Scientist: How does a nanobody grip a surface where helices and loops mix charged side chains with greasy ones? The target is the photosynthetic reaction center cytochrome c subunit from a Saprospiraceae bacterium.

Target sequence: MKALLTFLSITIALCWLANCKTADKTVLPPAPAATPDPIAADRTRYLDRLRKELAGKEKMQADSVFQNLKKLNKVPVGRLLNIMDRWGETLGVSCEHCHVPNEWASEVKQPKEITRQMMSLVERVNQDIQSIEAIKSERAGVSCYTCHHGEAKPARRPK

Starting nanobody: QVQLQESGGGLVQAGGSLRLSCAASGTILSLPGMGWYRQAPGKERELVAGIFGSGIIKYADSVKGRFTISRDNAKNTVYLQMNSLKPEDTAVYYCAVIEFVPGYAPGEYEYWGQGTQVTVSS

Computed backbone of the complex, before any changes:
């Protein structure tokens, strides 16, 4: 029993080391020509329209331009739009995933409230990381991308 | 955009004290991380003291017990009280702000001051 378990452990370790070798010089196919991302294009159309409508107001506080803001109230409008673009990219979604377009104050879509609660979660996780005395880097932390990787439902396992 | 204005550097005798100040202006999301770094000639820039948006404070081992970082959240100003100064503390001191933006990694938005010279004579 003990000798068999020891033999099995050595075999597993050798297989693991062999599996850690970098892929050999196999040429991967070239990346396909950039395909237009229709989700990113749709997000860009909404943002371009909003930026045109709000031209000259980019430094105004968001709550002076938009109604029913429960987060990001004092963020300049220009920064708010950039943050929304980044969130869309991070989750692989367009504006209508969270919003009713042109009814930005609407609360009918659940992902809007889920995102507020995810903001609070990420803040708490980063505070906990900051409290780790052994980690000396001030830049240790997570973003929404750390878990989501461009998808609204993050993968639970490595690809 | 965030702009940083540093003050309080200068020449001081060993054992003396200086207080550095750094005012951040512009729109800041959440309580940002603010801190002081230093770079002596021929050395890499190193953290001296940092205060995170959470209020957690970290010091370099070489300054613990001698330097104190504090911040005024209403003014977005960070201070470094430097006591019992040593010639080894001679460096250019830089203020830095690390902004925590929702959806971004820490340090993806960071801002630096121009630096203030601190010289400690023996």
């Amino acid at each position: 029993m003990k000798a068999l378990l020891t033999f099995l452990s050595i075999t597993i370790a050798l297989c693991w080391l062999a599996n850690c070798k970098t892929a050999d010089k196999t040429v991967l196919p070239p990346a396909p020509a950039a395909t237009p991302d229709p989700i990113a294009a749709d997000r860009t159309r909404y943002l371009d329209r909003l930026r045109k409508e709000l031209a000259g107001k980019e430094k105004m506080q968001a709550d002076s331009v938009f109604q029913n803001l429960k987060k990001l109230n004092k963020v300049p409008v220009g920064r708010l739009l950039n943050i929304m673009d980044r969130w869309g990219e991070t989750l692989g979604v367009s504006c209508e995933h969270c919003h009713v377009p042109n009814e930005w104050a609407s609360e009918v879509k659940q992902p809007k409230e889920i995102t507020r609660q995810m903001m609070s979660l990420v803040e708490r996780v980063n505070q906990d990381i900051q409290s780790i005395e052994a980690i000396k880097s001030e830049r240790a932390g997570v973003s929404c991308y750390t878990c989501h990787h461009g998808e609204a439902k993050p993968a639970r396992r490595p690809k | 955009q965030v702009q940083l204005q540093e003050s309080g550097g200068g020449l001081v005798q060993a054992g003396g004290s200086l207080r550095l100040s750094c005012a951040a202006s512009g729109t800041i999301l959440s309580l940002p991380g603010m801190g002081w770094y230093r770079q002596a000639p021929g050395k890499e820039r190193e953290l001296v003291a940092g205060i995170f948006g959470s209020g957690i404070i970290k010091y370099a081992d070489s300054v613990k017990g001698r330097f104190t970082i504090s911040r005024d959240n209403a003014k977005n100003t960070v201070y470094l009280q430097m006591n019992s100064l040593k010639p080894e503390d001679t460096a250019v001191y830089y203020c830095a702000v690390i902004e925590f933006v929702p959806g971004y990694a820490p340090g993806e938005y960071e801002y630096w001051g121009q630096g203030t010279q601190v010289t400690v004579s023996s």

Colleague: It has to cover the hydrophobic patches while finding partners for the polar groups it takes away from water. All structures and outcomes here are computed, not measured. Residues are numbered sequentially along each chain, with no antibody scheme.

Scientist: Take L29D, in the binder's CDR1. The leucine rests against the target's V75 and R79.

Colleague: That is predicted to weaken binding greatly, and the mutant has no reliable pose. Aspartate might seem to suit an arginine, but it probably cannot replace leucine's nonpolar contact.

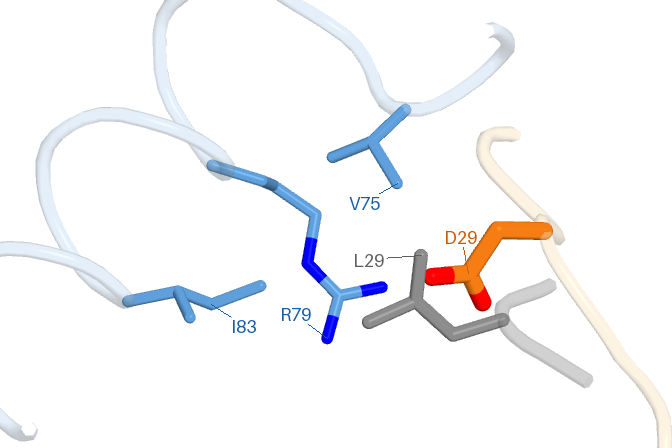
L29D laid onto the earlier design's pose near target V75, R79 and I83, with the old side chain gray, the new one orange and target residues blue. Here and below, any dashes link polar atoms that lie close in one sampled model; some don't hold up in repeat predictions, and the text doesn't count them.

Scientist: What about P32Y? This CDR1 proline makes no consistent contact with the target.

Colleague: The mutation is predicted to strengthen binding, giving a new best design so far. Tyrosine lies against the target's Q130 and hydrogen-bonds to the backbone of A140, while its own backbone bonds to Q130. Neighboring contacts shift too, but the likely gain is a side chain that reaches unused polar surface.

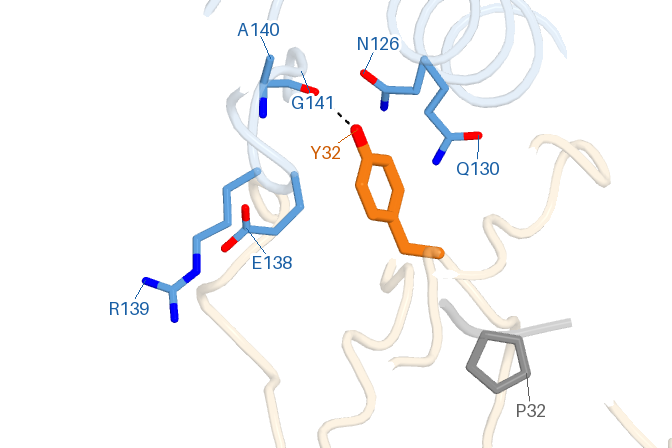
P32Y, with the old binder laid onto the new pose, near target N126, Q130 and A140.

Scientist: Keeping Y32, suppose we make E99D in CDR3, where the glutamate forms a salt bridge with the target's R79.

Colleague: It is predicted to be harmful. The bridge survives, but the backbones of binder residues Y32 and S54 lose their hydrogen bonds to the target's Q130. Perhaps the shorter acid shifts the binder to reach its partner.

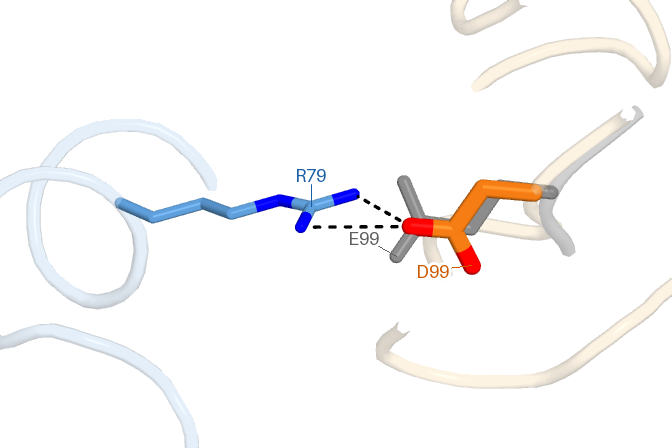
E99D beside target R79.

Scientist: And G107Y? That CDR3 glycine only grazes the target's R139.

Colleague: Binding is predicted to weaken sharply, with no trustworthy pose to inspect. The loop may need glycine's backbone freedom, or may lack room for a ring.

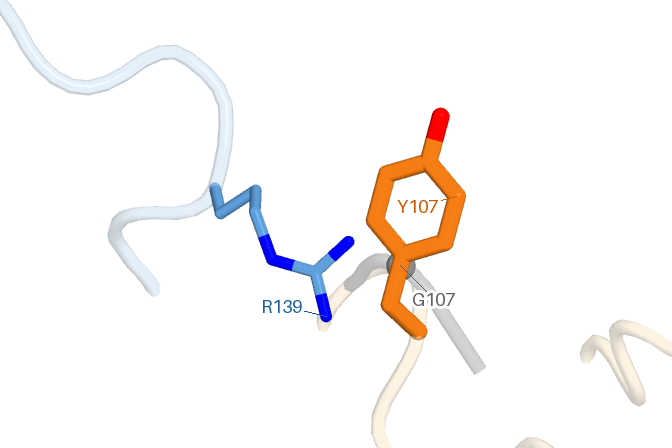
G107Y beside target R139.

Scientist: What does G33A do? This glycine, in CDR1, has no lasting target contact.

Colleague: It is predicted to be helpful, so A33 joins Y32 in the best design so far. The methyl group sits against the target's E138, plausibly filling a small gap. Y32 also now bonds to the target's Q130 through its side chain instead of its backbone.

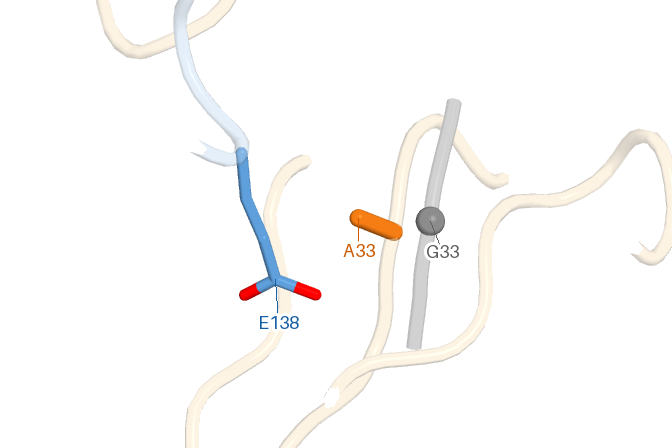
G33A beside target E138.

Scientist: From that design, try Y32N. The tyrosine covers the target's N126 and Q130, and hydrogen-bonds to Q130 and the A140 backbone.

Colleague: The change is predicted to weaken binding. Asparagine holds no steady contact, and the binder's S54 loses its bond to Q130. Like proline, it is probably too short to span this site.

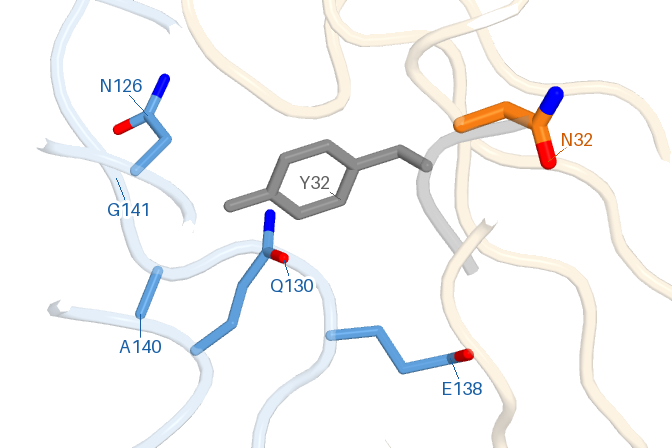
Y32N near target N126, Q130 and A140.

Scientist: How about I98R in CDR3? The isoleucine nestles against the target's E138 and R139.

Colleague: That is predicted to be very harmful. Arginine forms a salt bridge with E138 but brings its positive charge close to R139, which loses a hydrogen bond from the binder's framework residue Y37. Repulsion and extra bulk probably outweigh the new pairing.

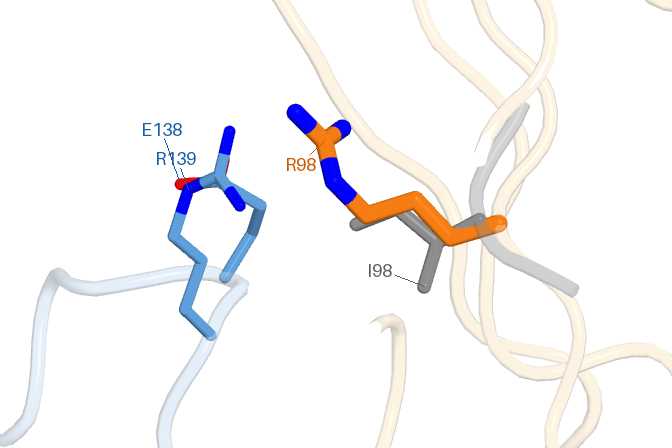
I98R beside target E138 and R139.

Scientist: Consider P102T, where the CDR3 proline touches the target's I83, W87 and M119.

Colleague: This mutation is predicted to weaken binding substantially. Threonine stays on M119 and makes a backbone hydrogen bond to W87, but no longer packs against I83 or W87. The hydrophobic patch seems to suit proline's nonpolar ring, which may also stiffen the loop.

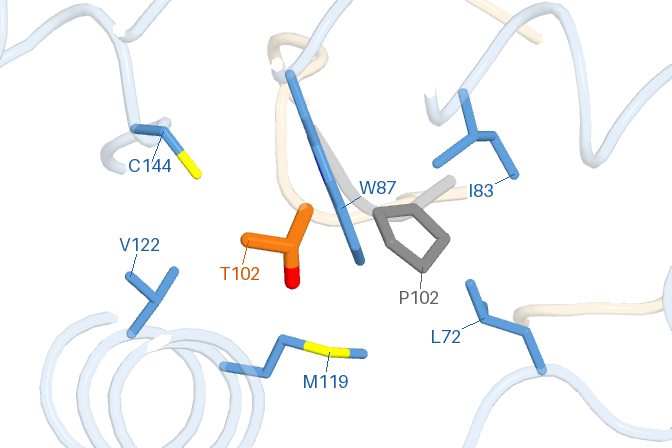
P102T among target I83, W87 and M119.

Scientist: What happens with Y104R? This CDR3 tyrosine lies on the target's I83 and R86 and hydrogen-bonds to the backbone of N82.

Colleague: A large weakening of binding is predicted. Arginine still touches R86, placing like charges together, but loses the I83 and N82 contacts. The salt bridge from the binder's E108 to R86 also goes. Losing tyrosine's fit probably matters, with repulsion adding to the cost.

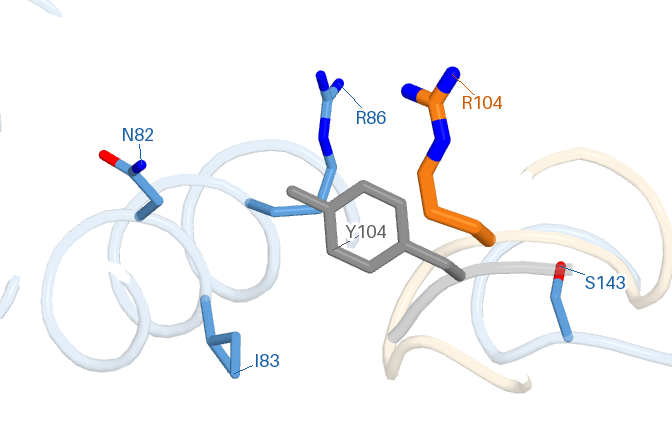
Y104R near target N82, I83 and R86.

Scientist: In CDR2, S54 touches the target's Q127 and hydrogen-bonds to Q130. What about S54H?

Colleague: Histidine is predicted to be harmful here. It keeps the Q127 contact but loses the bond to Q130, as does the side chain of the binder's Y32. The ring may be too large to take up serine's bonding geometry.

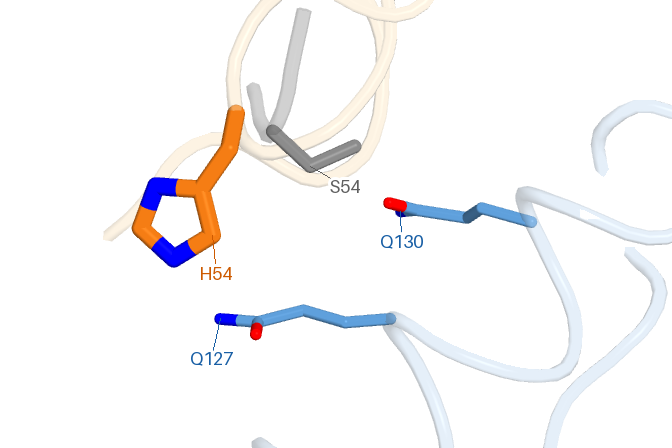
S54H beside target Q127 and Q130.

Scientist: Would I98Y differ, again replacing the isoleucine on the target's E138 and R139?

Colleague: It is predicted to weaken binding, though less severely than arginine. Tyrosine touches both residues and adds a hydrogen bond to E138, yet the binder's Y37 and P106 lose their contacts with R139. Both replacements suggest that a larger side chain disturbs its neighbors.

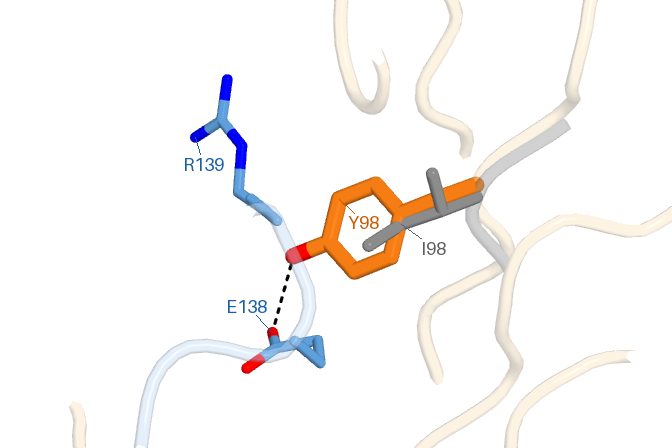
I98Y beside target E138 and R139.

Scientist: And Y104I, replacing the tyrosine that contacts the target's N82, I83 and R86 with a nonpolar residue?

Colleague: This is predicted to be strongly harmful. Of those contacts, isoleucine retains only R86, and new backbone hydrogen bonds nearby do not compensate. As it carries no charge, repulsion alone cannot explain this position's sensitivity. The ring and hydroxyl probably matter in themselves.

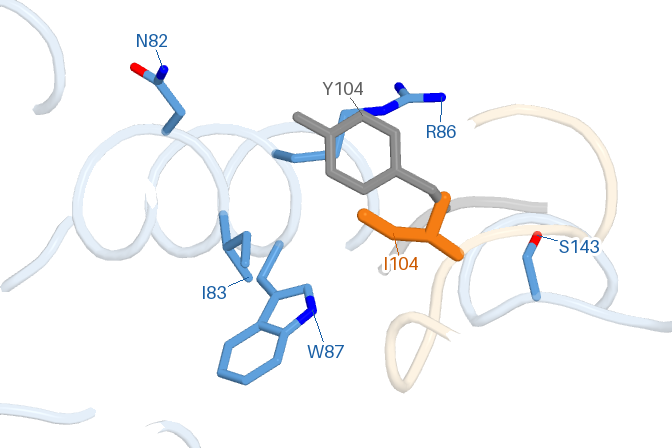
Y104I near target N82, I83 and R86.

Scientist: What of V101I in CDR3, where valine sits against the target's I83?

Colleague: The added carbon is predicted to weaken binding. Isoleucine still meets I83, and the binder even gains contacts elsewhere, so the contacts do not explain this result.

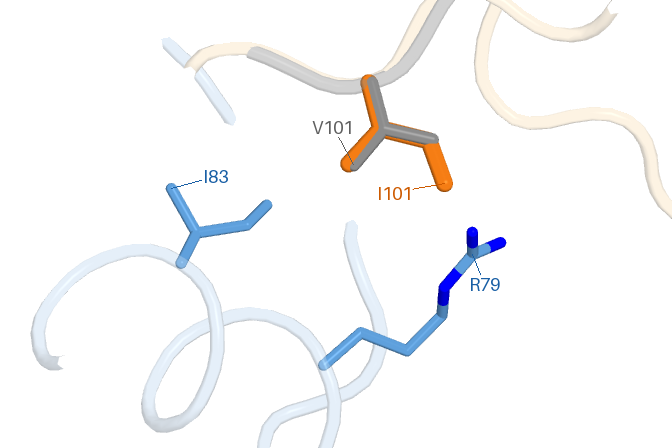
V101I beside target R79 and I83.

Scientist: Suppose the mutation is Y104K, at the tyrosine bonded to the target's N82 backbone and resting on I83 and R86.

Colleague: Lysine is predicted to weaken binding greatly. It sets a positive charge against R86 and gives up N82 and I83. Every replacement here loses those same contacts, which points to them as a shared cause.

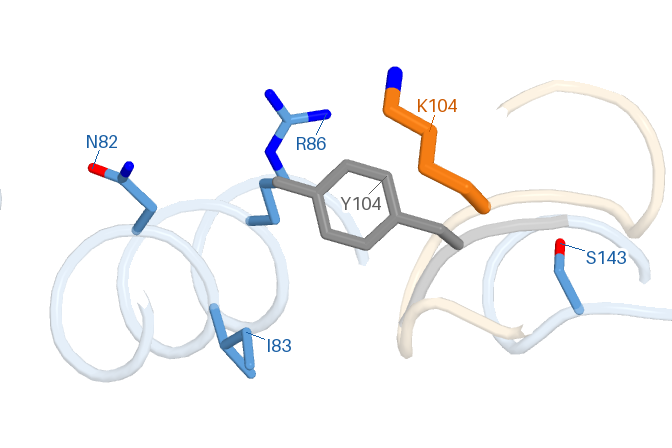
Y104K near target N82, I83 and R86.

Scientist: How does Y109Q fare? This CDR3 tyrosine just brushes the target's R79.

Colleague: It is predicted to be very harmful. Glutamine makes similarly faint contact, but the binder's P102 slips off the target's I83, and Y104 loses its bond to N82. The tyrosine may support the loop's shape from within.

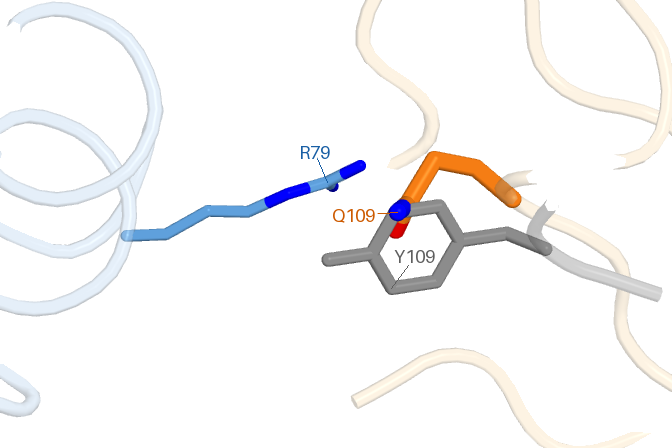
Y109Q beside target R79.

Scientist: Which design is best overall?

Colleague: The one carrying P32Y and G33A. It is predicted to bind far more strongly than the starting nanobody, with a confidently modelled interface.

Final sequence: QVQLQESGGGLVQAGGSLRLSCAASGTILSLYAMGWYRQAPGKERELVAGIFGSGIIKYADSVKGRFTISRDNAKNTVYLQMNSLKPEDTAVYYCAVIEFVPGYAPGEYEYWGQGTQVTVSS

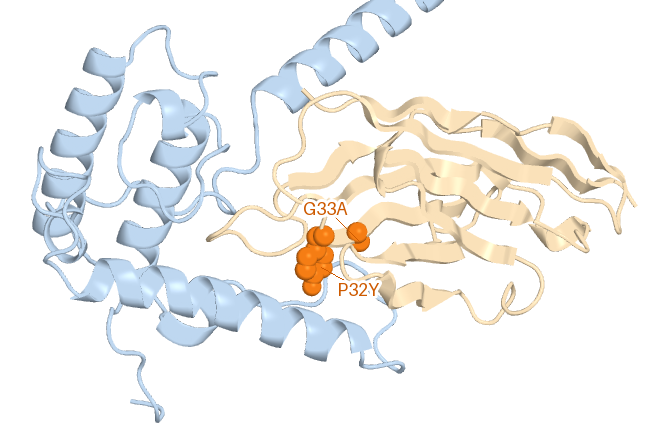
The whole final complex, with the target pale blue, the binder pale orange and the side chains changed by P32Y and G33A as orange spheres.

Scientist: So what does this target want from a binder?

Colleague: Around the target's Q130 and its E138 loop, the predictions favor a long, hydrogen-bonding aromatic at binder position 32, alanine at 33, a small hydroxyl at 54 and a compact hydrophobic side chain at 98. The binder's Y37, F52 and K58 also contact this region, though no mutant tests them.

On the target's V75, I83, W87 and M119, they favor nonpolar contact from the binder's L29, V101 and P102, with Y104 both packing and bonding to the target's N82 backbone. The binder's E99, E108 and E110 pair with the target's R79, R86 and R139 respectively, and position 99 prefers the longer acid.

The predictions argue against positive charges beside the target's R86 or R139, extra bulk at binder positions 54, 98 and 101, and trading close packing for a lone polar bond. They also favor keeping the binder's G107 and Y109, which hardly meet the target but may hold CDR3 in shape.